# Mutating a nanobody against a DUF503 protein

The target is a DUF503 domain-containing protein from *Anaerobium acetethylicum*.

Target sequence: MVTGTAKITMYAPWVHSLKEKRMIVKSVCAKVRNKFNVSISEVEEQDTHQSIVLGLACVTGDAAFADRVIDHVLNFIEEITEAEIVDVKRELL

Starting nanobody, numbered sequentially along the chain: QVQLQESGGGLVQPGGSLRLSCAASGSISSFKMMGWYRQPPGKQREWVATILRSGSIHYADSVKGRFAISRDNAKNTVYLQMNDLKPEDTAVYYCNAHRRFRLSWGQGTQVTVSS

Structure prediction before any mutation:
């Protein structure tokens, strides 16, 4: 059993309110959960407007597959939101 | 790593106009986000404008209606047209570019609005 995790930091300088940020977070997380069998939510920086930190986890039987799932989720996030991914910290457990 | 170089700064009277250019050393078509920031004297750097690969454009409230960001992918250049300049627009202007996991900054160009 392999658990793949990623902490994804995103940046959106035009965001002016926590309400606007939370709408972006809610939309991204919902779309990711609809397309992929993964857990995802905002995990840090909940009180800042321009920074979004998402935590992602998936469970697989194969480490290479876990890495591919994470890569596909990252590519999908870049397609579905204007916020830019600026850092990714990933780990296999 | 793409290098960015700003140009077009200078001294201008209130109400005047300047066009800043940000030339990239390589293709800019792959950057999701490019933008302009400014650092007024004695203050922290602040966001001015962003242009996305999708064509979406965002401006800070303080410059909306006066500034226009654009890009020319064939020339690998991003522009900032600044109209109706005010003394509070005085700053060093920086461009930046975000590619996934990569952030590049220019060295800056001075804009001074003074009578």
């Amino acid at each position: 059993m392999v658990t793949g995790t990623a902490k994804i930091t995103m940046y959106a300088p035009w965001v002016h309110s926590l309400k606007e940020k939370r709408m972006i977070v809610k939309s991204v997380c919902a779309k990711v959960r609809n397309k992929f069998n993964v857990s995802i939510s905002e995990v840090e920086e909940q009180d800042t407007h321009q920074s979004i930190v998402l935590g992602l986890a998936c469970v697989t039987g194969d480490a290479a597959f876990a890495d591919r799932v994470i890569d596909h989720v990252l590519n999908f996030i870049e397609e579905i939101t204007e916020a830019e991914i600026v850092d990714v910290k990933r780990e296999l457990l | 790593q793409v290098q960015l170089q700003e140009s077009g700064g200078g001294l201008v009277q209130p109400g005047g106009s300047l066009r800043l250019s940000c030339a990239a050393s390589g293709s800019i078509s792959s950057f999701k986000m490019m933008g302009w920031y400014r650092q007024p004297p004695g203050k922290q750097r602040e966001w001015v404008a962003t242009i996305l690969r999708s064509g979406s454009i965002h401006y800070a409230d303080s410059v909306k209606g006066r500034f226009a960001i654009s890009r020319d992918n064939a020339k690998n250049t991003v522009y900032l047209q600044m109209n109706d300049l005010k003394p509070e627009d005085t700053a060093v202007y920086y461009c930046n570019a975000h590619r996934r996991f990569r952030l590049s900054w220019g060295q800056g160009t001075q804009v001074t609005v003074s009578s």

All structures and outcomes here are computed predictions, not experimental measurements.

## 1. L52R+R100P

The binder's CDR2 Leu52 rests against target Trp14 and Glu82. Its CDR3 Arg100 hydrogen-bonds to target Asn75, forms a salt bridge with Glu78 and makes a backbone hydrogen bond to Glu84. The variant is predicted to bind far less tightly than the incumbent, our starting design. It cannot be placed reliably. Proline lacks both arginine's charge and a backbone NH, a plausible cause, though Arg52 may contribute.

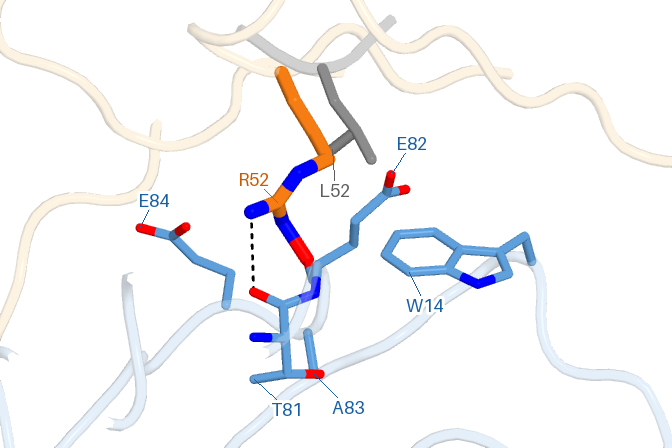
L52R near target Trp14 and Glu82, with the old side chain gray, the new one orange and target residues blue. Throughout, dashed lines are the polar contacts of just the one model drawn; the text follows the consensus of the predictions, so the two can differ.

## 2. M33F

Met33, in the binder's CDR1, lies against target Pro13, Trp14 and Glu84. Predicted binding after M33F is worse than the incumbent's. No dependable complex emerges, so the contacts cannot explain why this hydrophobic swap fails in these surroundings.

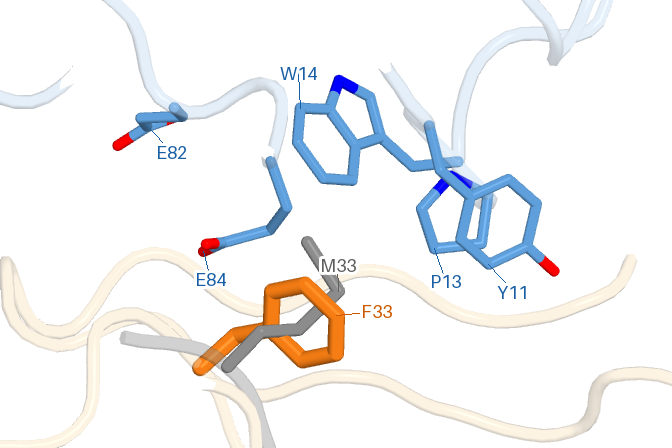
M33F beside target Tyr11, Pro13, Trp14 and Glu84.

## 3. K32N+H58V+F101W

The binder's CDR1 Lys32 hydrogen-bonds to the backbone of target Glu78, Thr81 and Ala83. Binder His58 (CDR2) touches target Trp14, and Phe101 (CDR3) meets target Asp87 and Val88. With these mutations installed, we expect a far inferior binder. Its placement is uncertain. I suspect that short, neutral asparagine cannot replace lysine among the backbone carbonyls, but nothing isolates it.

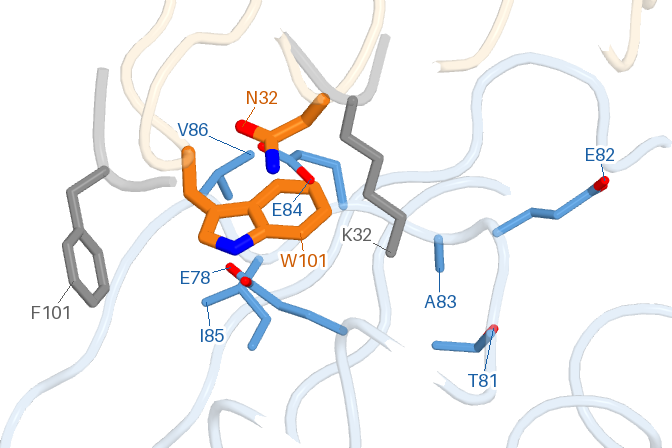
F101W and K32N, laid onto the earlier pose, near target Glu78, Thr81, Ala83 and Ile85.

## 4. S54N+H98G

Binder Ser54 in CDR2 only grazes target Glu82, while His98 in CDR3 sits against target Tyr11 and Glu84. The variant's predicted engagement with the target fades. Its orientation is unresolved. Glycine removes the ring and may loosen the loop, making it the likelier culprit.

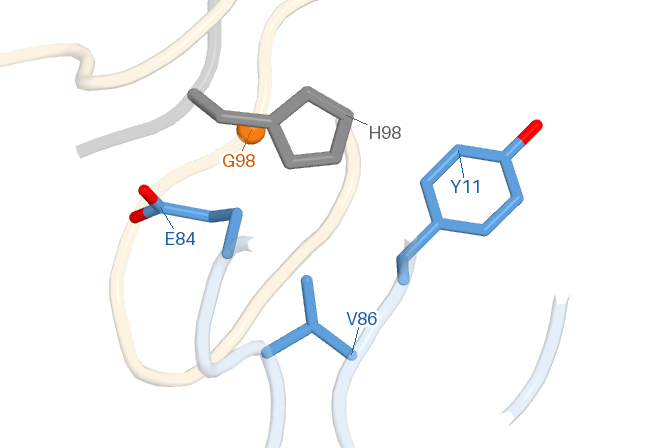
H98G near target Tyr11, Glu84 and Val86.

## 5. K32H+M33Y

These mutations replace CDR1 neighbours: the lysine bonded to the target's backbone and the methionine beside target Pro13 and Trp14. The variant is predicted to bind far less tightly than the incumbent. No credible binding mode results. Histidine lacks lysine's reach and dependable charge, and tyrosine's hydroxyl may be awkward to bury.

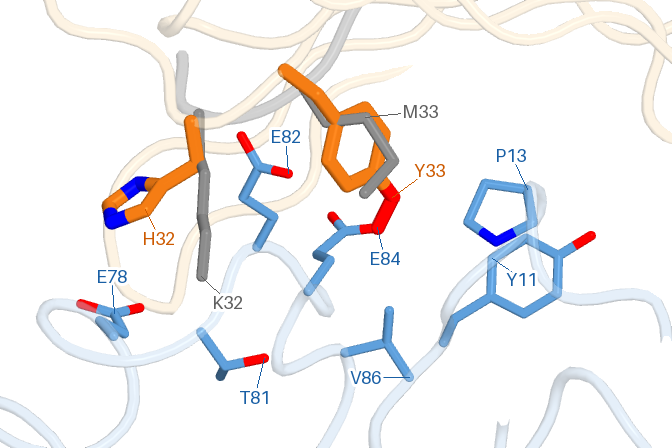
K32H and M33Y near target Tyr11, Pro13, Glu78 and Glu84.

## 6. M33W+S56N

Binder Met33 contacts target Pro13, Trp14 and Glu84, and CDR2 Ser56 hydrogen-bonds to target Glu82. Computed binding is much worse than the incumbent's. The geometry is too uncertain to read, but an indole may be too bulky at position 33.

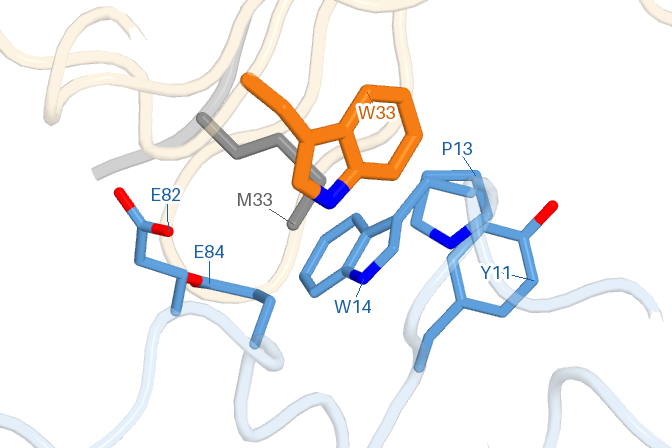
M33W beside target Tyr11, Pro13 and Trp14.

## 7. S56A

This candidate removes only the binder hydroxyl that bonds to target Glu82. With S56A installed, we expect an equivalent binder, and the incumbent stays. Ala56 just brushes Glu82. The hydrogen bond seems dispensable, perhaps because water serves the carboxylate equally well.

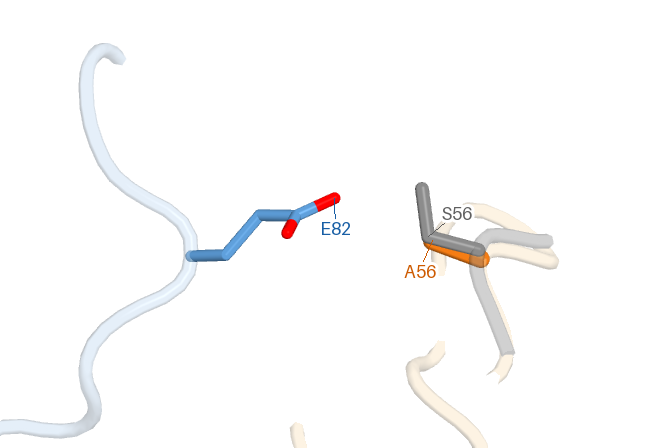
S56A next to target Glu82.

## 8. H58I+R100H

Binder His58 leans on target Trp14, while Arg100 engages target Asn75, Glu78 and Glu84. Predicted engagement falls sharply. The complex is poorly defined. Histidine may be too short to reach the target helix carrying Asn75 and Glu78, although Ile58 could share the blame.

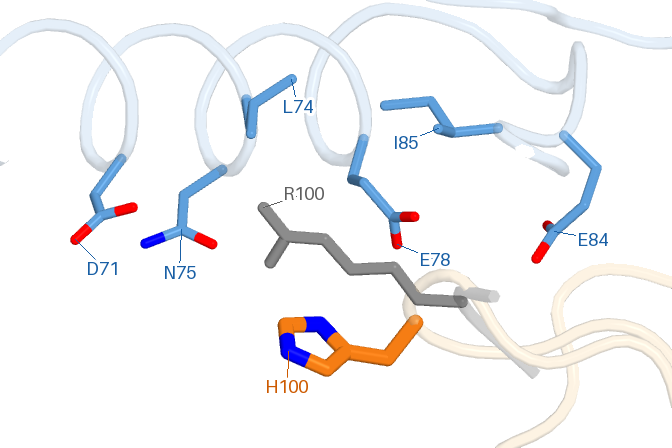
R100H near target Leu74, Asn75, Glu78 and Glu84.

## 9. F101L+R102E

In the binder's CDR3, Phe101 lies against target Asp87 and Val88, and Arg102 has no persistent contact. The variant is predicted to bind more tightly and becomes the incumbent.

Leu101 makes a main-chain hydrogen bond with target Ile85 and contacts Val86 and Asp87, while Glu102 stays clear of the target. Binder Lys32 gains salt bridges to target Glu78 and Glu84; Arg100 loses its bridge to Glu78, and His98 its contact with Glu84. The smaller leucine may let CDR3 settle against the target strand, though the charge reversal could also matter.

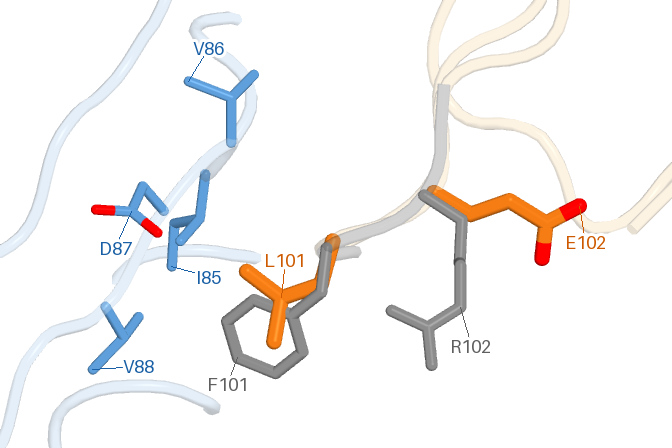
F101L and R102E near target Ile85, Val86, Asp87 and Val88.

## 10. K32Y+R99H+R100W

Binder Lys32 now combines backbone hydrogen bonds with salt bridges. In CDR3, Arg99 skims target Glu84 and Ile85, and Arg100 touches target Leu74 and Ile85 while bonding to Asn75 and Glu84. Predicted binding is far worse than the incumbent's. There is no trustworthy structure, but trading flexible cations for rings probably suits this acidic surface badly.

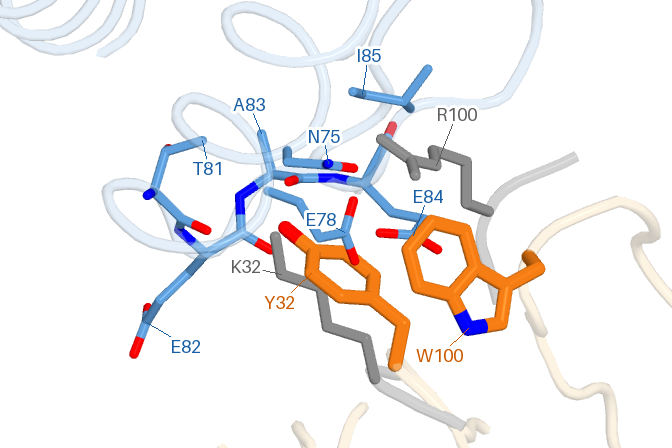
K32Y and R100W, laid onto the earlier pose, near target Asn75, Glu78 and Glu84.

## 11. L52V+R53N

In the binder's CDR2, Leu52 contacts target Trp14 and Glu82, and Arg53 makes glancing contact with target Glu78. With both replaced, we expect an inferior binder.

Val52 still meets Glu82 but loses Trp14, and Asn53 has no lasting partner. Binder Ser54 gains a hydrogen bond to Glu82, while Leu101 loses target Val86. The shorter valine probably covers the tryptophan less well, and losing a positive charge may add to the cost.

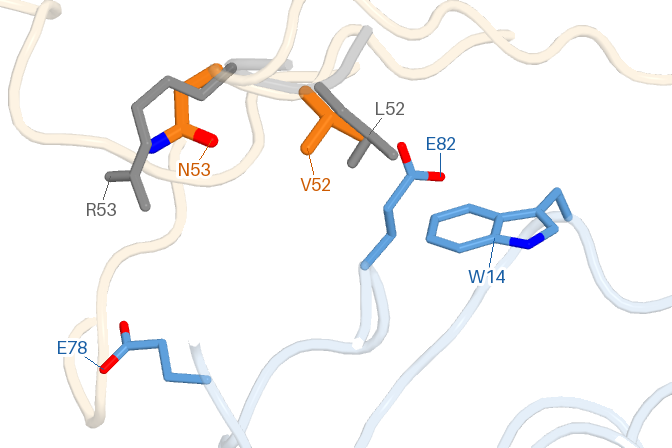
L52V and R53N near target Trp14, Glu78 and Glu82.

## 12. K32H+R53K+L101Q

Binder Lys32 bonds to the target's backbone and to Glu78 and Glu84, Arg53 grazes Glu78, and Leu101 pairs with target Ile85. The variant's modelled engagement weakens.

His32 retains only target Glu84, to which it hydrogen-bonds. Lys53 makes no stable contact, and Gln101 bonds to the backbone of target Val88 instead of Ile85. Binder Arg100 regains its Glu78 salt bridge but loses its backbone bond to Glu84. Binder His98 trades target Tyr11 for Val86, and Thr50 leaves target Trp14. The new contacts apparently cannot replace the original backbone bonds.

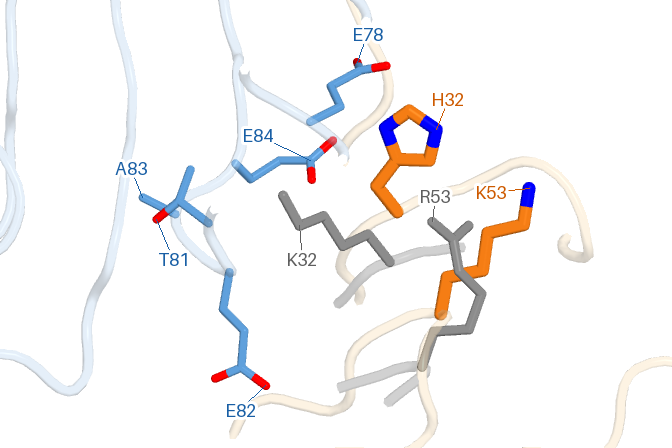
K32H and R53K near target Glu78, Thr81, Ala83 and Glu84.

## 13. K32V+M33V+L52Y

Binder Lys32 holds the target backbone at Glu78, Thr81 and Ala83, while Met33 and Leu52 both touch target Trp14. The variant is predicted to bind much less tightly than the incumbent. It finds no convincing placement. Valine cannot make lysine's side-chain bonds, and the other mutations may spoil the fit around Trp14.

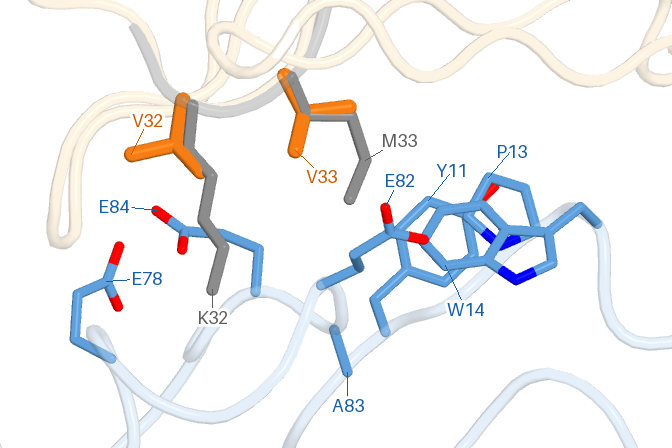
K32V and M33V, laid onto the earlier pose, near target Pro13, Trp14, Glu78 and Glu84.

## 14. M33F+I57L+H58K

Binder Met33 touches target Pro13, Trp14 and Glu84. In CDR2, Ile57 has no regular partner, and His58 contacts target Trp14 and now hydrogen-bonds to Glu82. Predicted binding is better, and this candidate becomes the incumbent.

Phe33 keeps methionine's contacts and adds target Tyr11. Lys58 lies against Trp14 without the Glu82 bond, and Leu57 stays off the interface. Binder Lys32, His98 and Arg100 gain contact with target Ala83, Glu84 and Glu78 respectively, while Ser56 loses its hydrogen bond.

Phenylalanine plausibly fills out the aromatic patch, and lysine could favor the indole face. Yet M33F alone was predicted to hurt the starting design, so any benefit seems to depend on its companions or the altered CDR3.

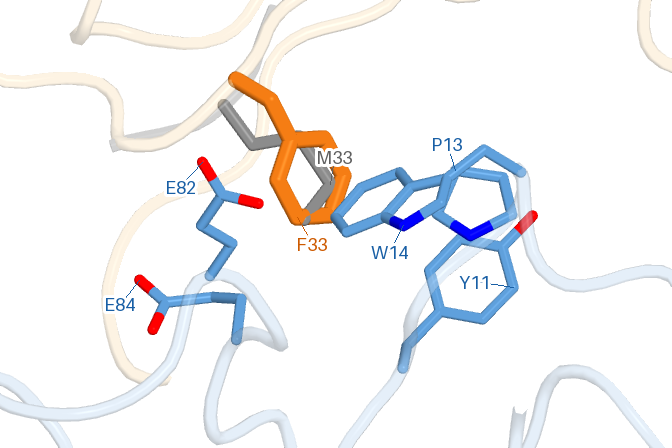
M33F beside target Tyr11, Pro13, Trp14 and Glu84.

## 15. K32H+L52Y+H98N

Binder Lys32 engages target Glu78, Glu84 and the backbone between them, Leu52 meets target Trp14 and Glu82, and His98 meets Tyr11 and Glu84. With these mutations installed, we expect a far inferior binder. The arrangement is uncertain. Losing lysine again is the obvious suspect, though all these positions carry contacts.

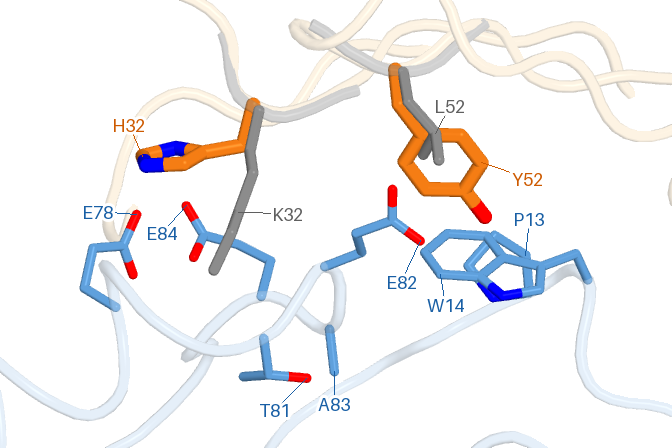
K32H and L52Y, laid onto the earlier pose, near target Trp14, Glu78 and Glu82.

## 16. F33W+L101F

Binder Phe33 sits against target Tyr11, Pro13, Trp14 and Glu84, and Leu101 follows the target strand from Ile85 to Asp87. Predicted engagement drops steeply. No reliable complex forms in the model. Both mutations add bulk, which may crowd the aromatic patch and disturb the pairing with Ile85.

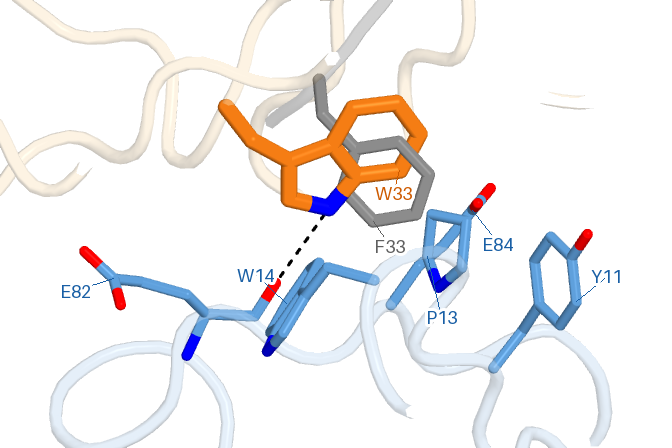
F33W beside target Tyr11, Pro13 and Trp14.

## 17. F33V+R99S

Binder Phe33 covers the target's aromatic patch, whereas Arg99 only skims target Glu84 and Ile85. The variant is predicted to bind far less tightly than the incumbent. Its position is ill-defined. Valine probably leaves the patch underfilled, although Arg99 might matter through its charge or the loop's shape.

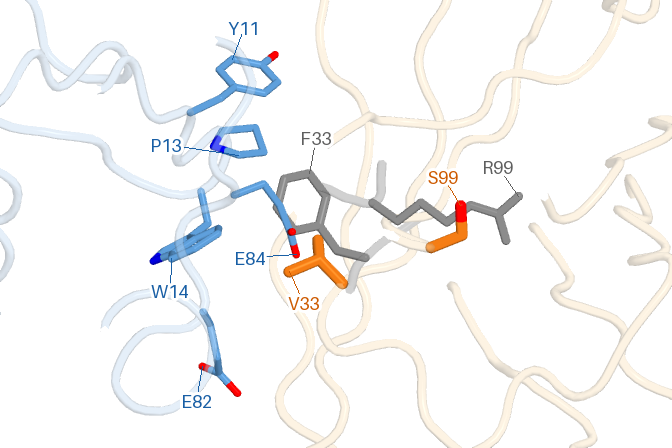
F33V near target Tyr11, Pro13 and Trp14.

## 18. K58L+H98K+L101F

Binder Lys58 lies on target Trp14, His98 against target Tyr11 and Glu84, and Leu101 along the Ile85 strand. Computed binding is much worse than the incumbent's. With no dependable structure, blame is hard to assign, but a positive charge at 98 does not rescue this combination despite the nearby glutamate.

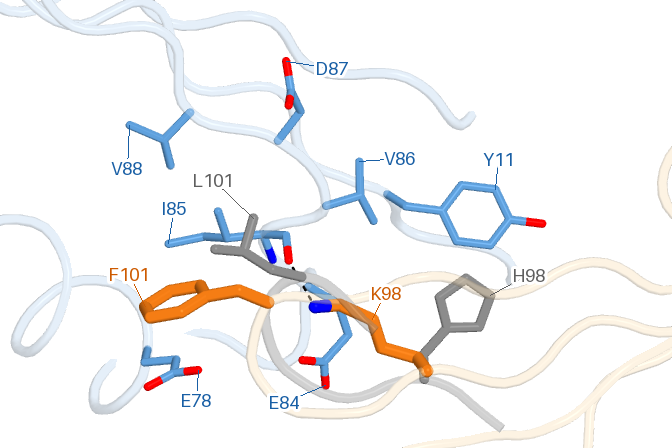
L101F and H98K near target Tyr11, Glu84, Ile85 and Val86.

## 19. L103E

Leu103, in the binder's CDR3, has no sustained contact with the target. With L103E installed, we expect a superior binder, and it becomes the incumbent. Glu103 also stays clear of the target, so contacts do not explain the gain. An effect on the conformation of CDR3 is one possibility.

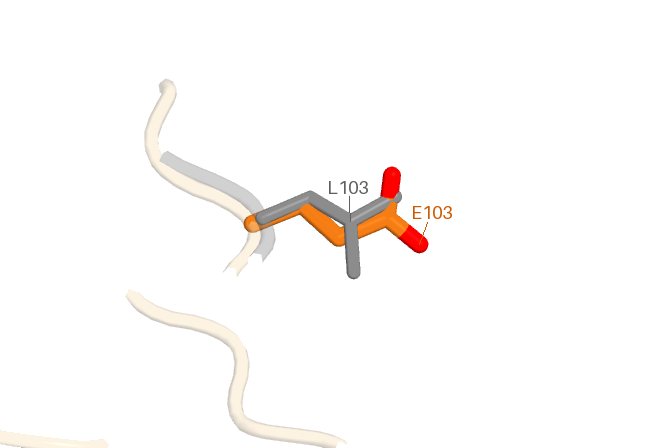
L103E, with no target residue close enough to be drawn.

## What the target wants

The best design carries M33F+I57L+H58K+F101L+R102E+L103E. It is predicted to bind far better than the start, with moderate confidence in the modelled interface.

Final sequence: QVQLQESGGGLVQPGGSLRLSCAASGSISSFKFMGWYRQPPGKQREWVATILRSGSLKYADSVKGRFAISRDNAKNTVYLQMNDLKPEDTAVYYCNAHRRLEESWGQGTQVTVSS

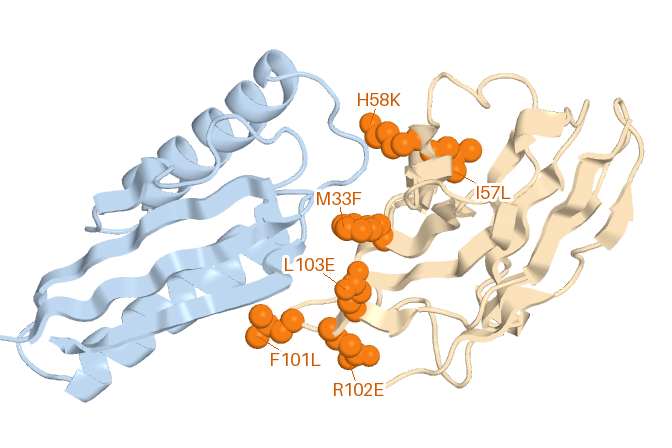
The final complex, with the target pale blue, the binder pale orange and side chains that differ from the start as orange spheres.

The predictions favor a long cation at binder position 32, where lysine bonds to the backbone of target Glu78, Thr81 and Ala83 and forms salt bridges with Glu78 and Glu84. They favor keeping binder Arg100, which reaches target Leu74, Asn75 and Glu78. Beside it, leucine at 101 accompanies main-chain pairing with target Ile85.

Around target Tyr11, Pro13 and Trp14, the preference is for closely fitted hydrophobic contact. Binder Phe33 supplies it in this background, with Trp47, Thr50, Leu52 and Lys58 surrounding Trp14, His98 against Tyr11 and framework Tyr37 hydrogen-bonded to that tyrosine. The binder's Ser56 hydrogen bond appears optional, and glutamate away from the interface at 103 is predicted to help.

The predictions discourage replacing binder Lys32, Leu52, His98 or Arg100, putting valine, tyrosine or tryptophan at 33, and returning an aromatic ring to 101. Those warnings all rest on combined mutations, so they are firmer for the combinations than for any single residue.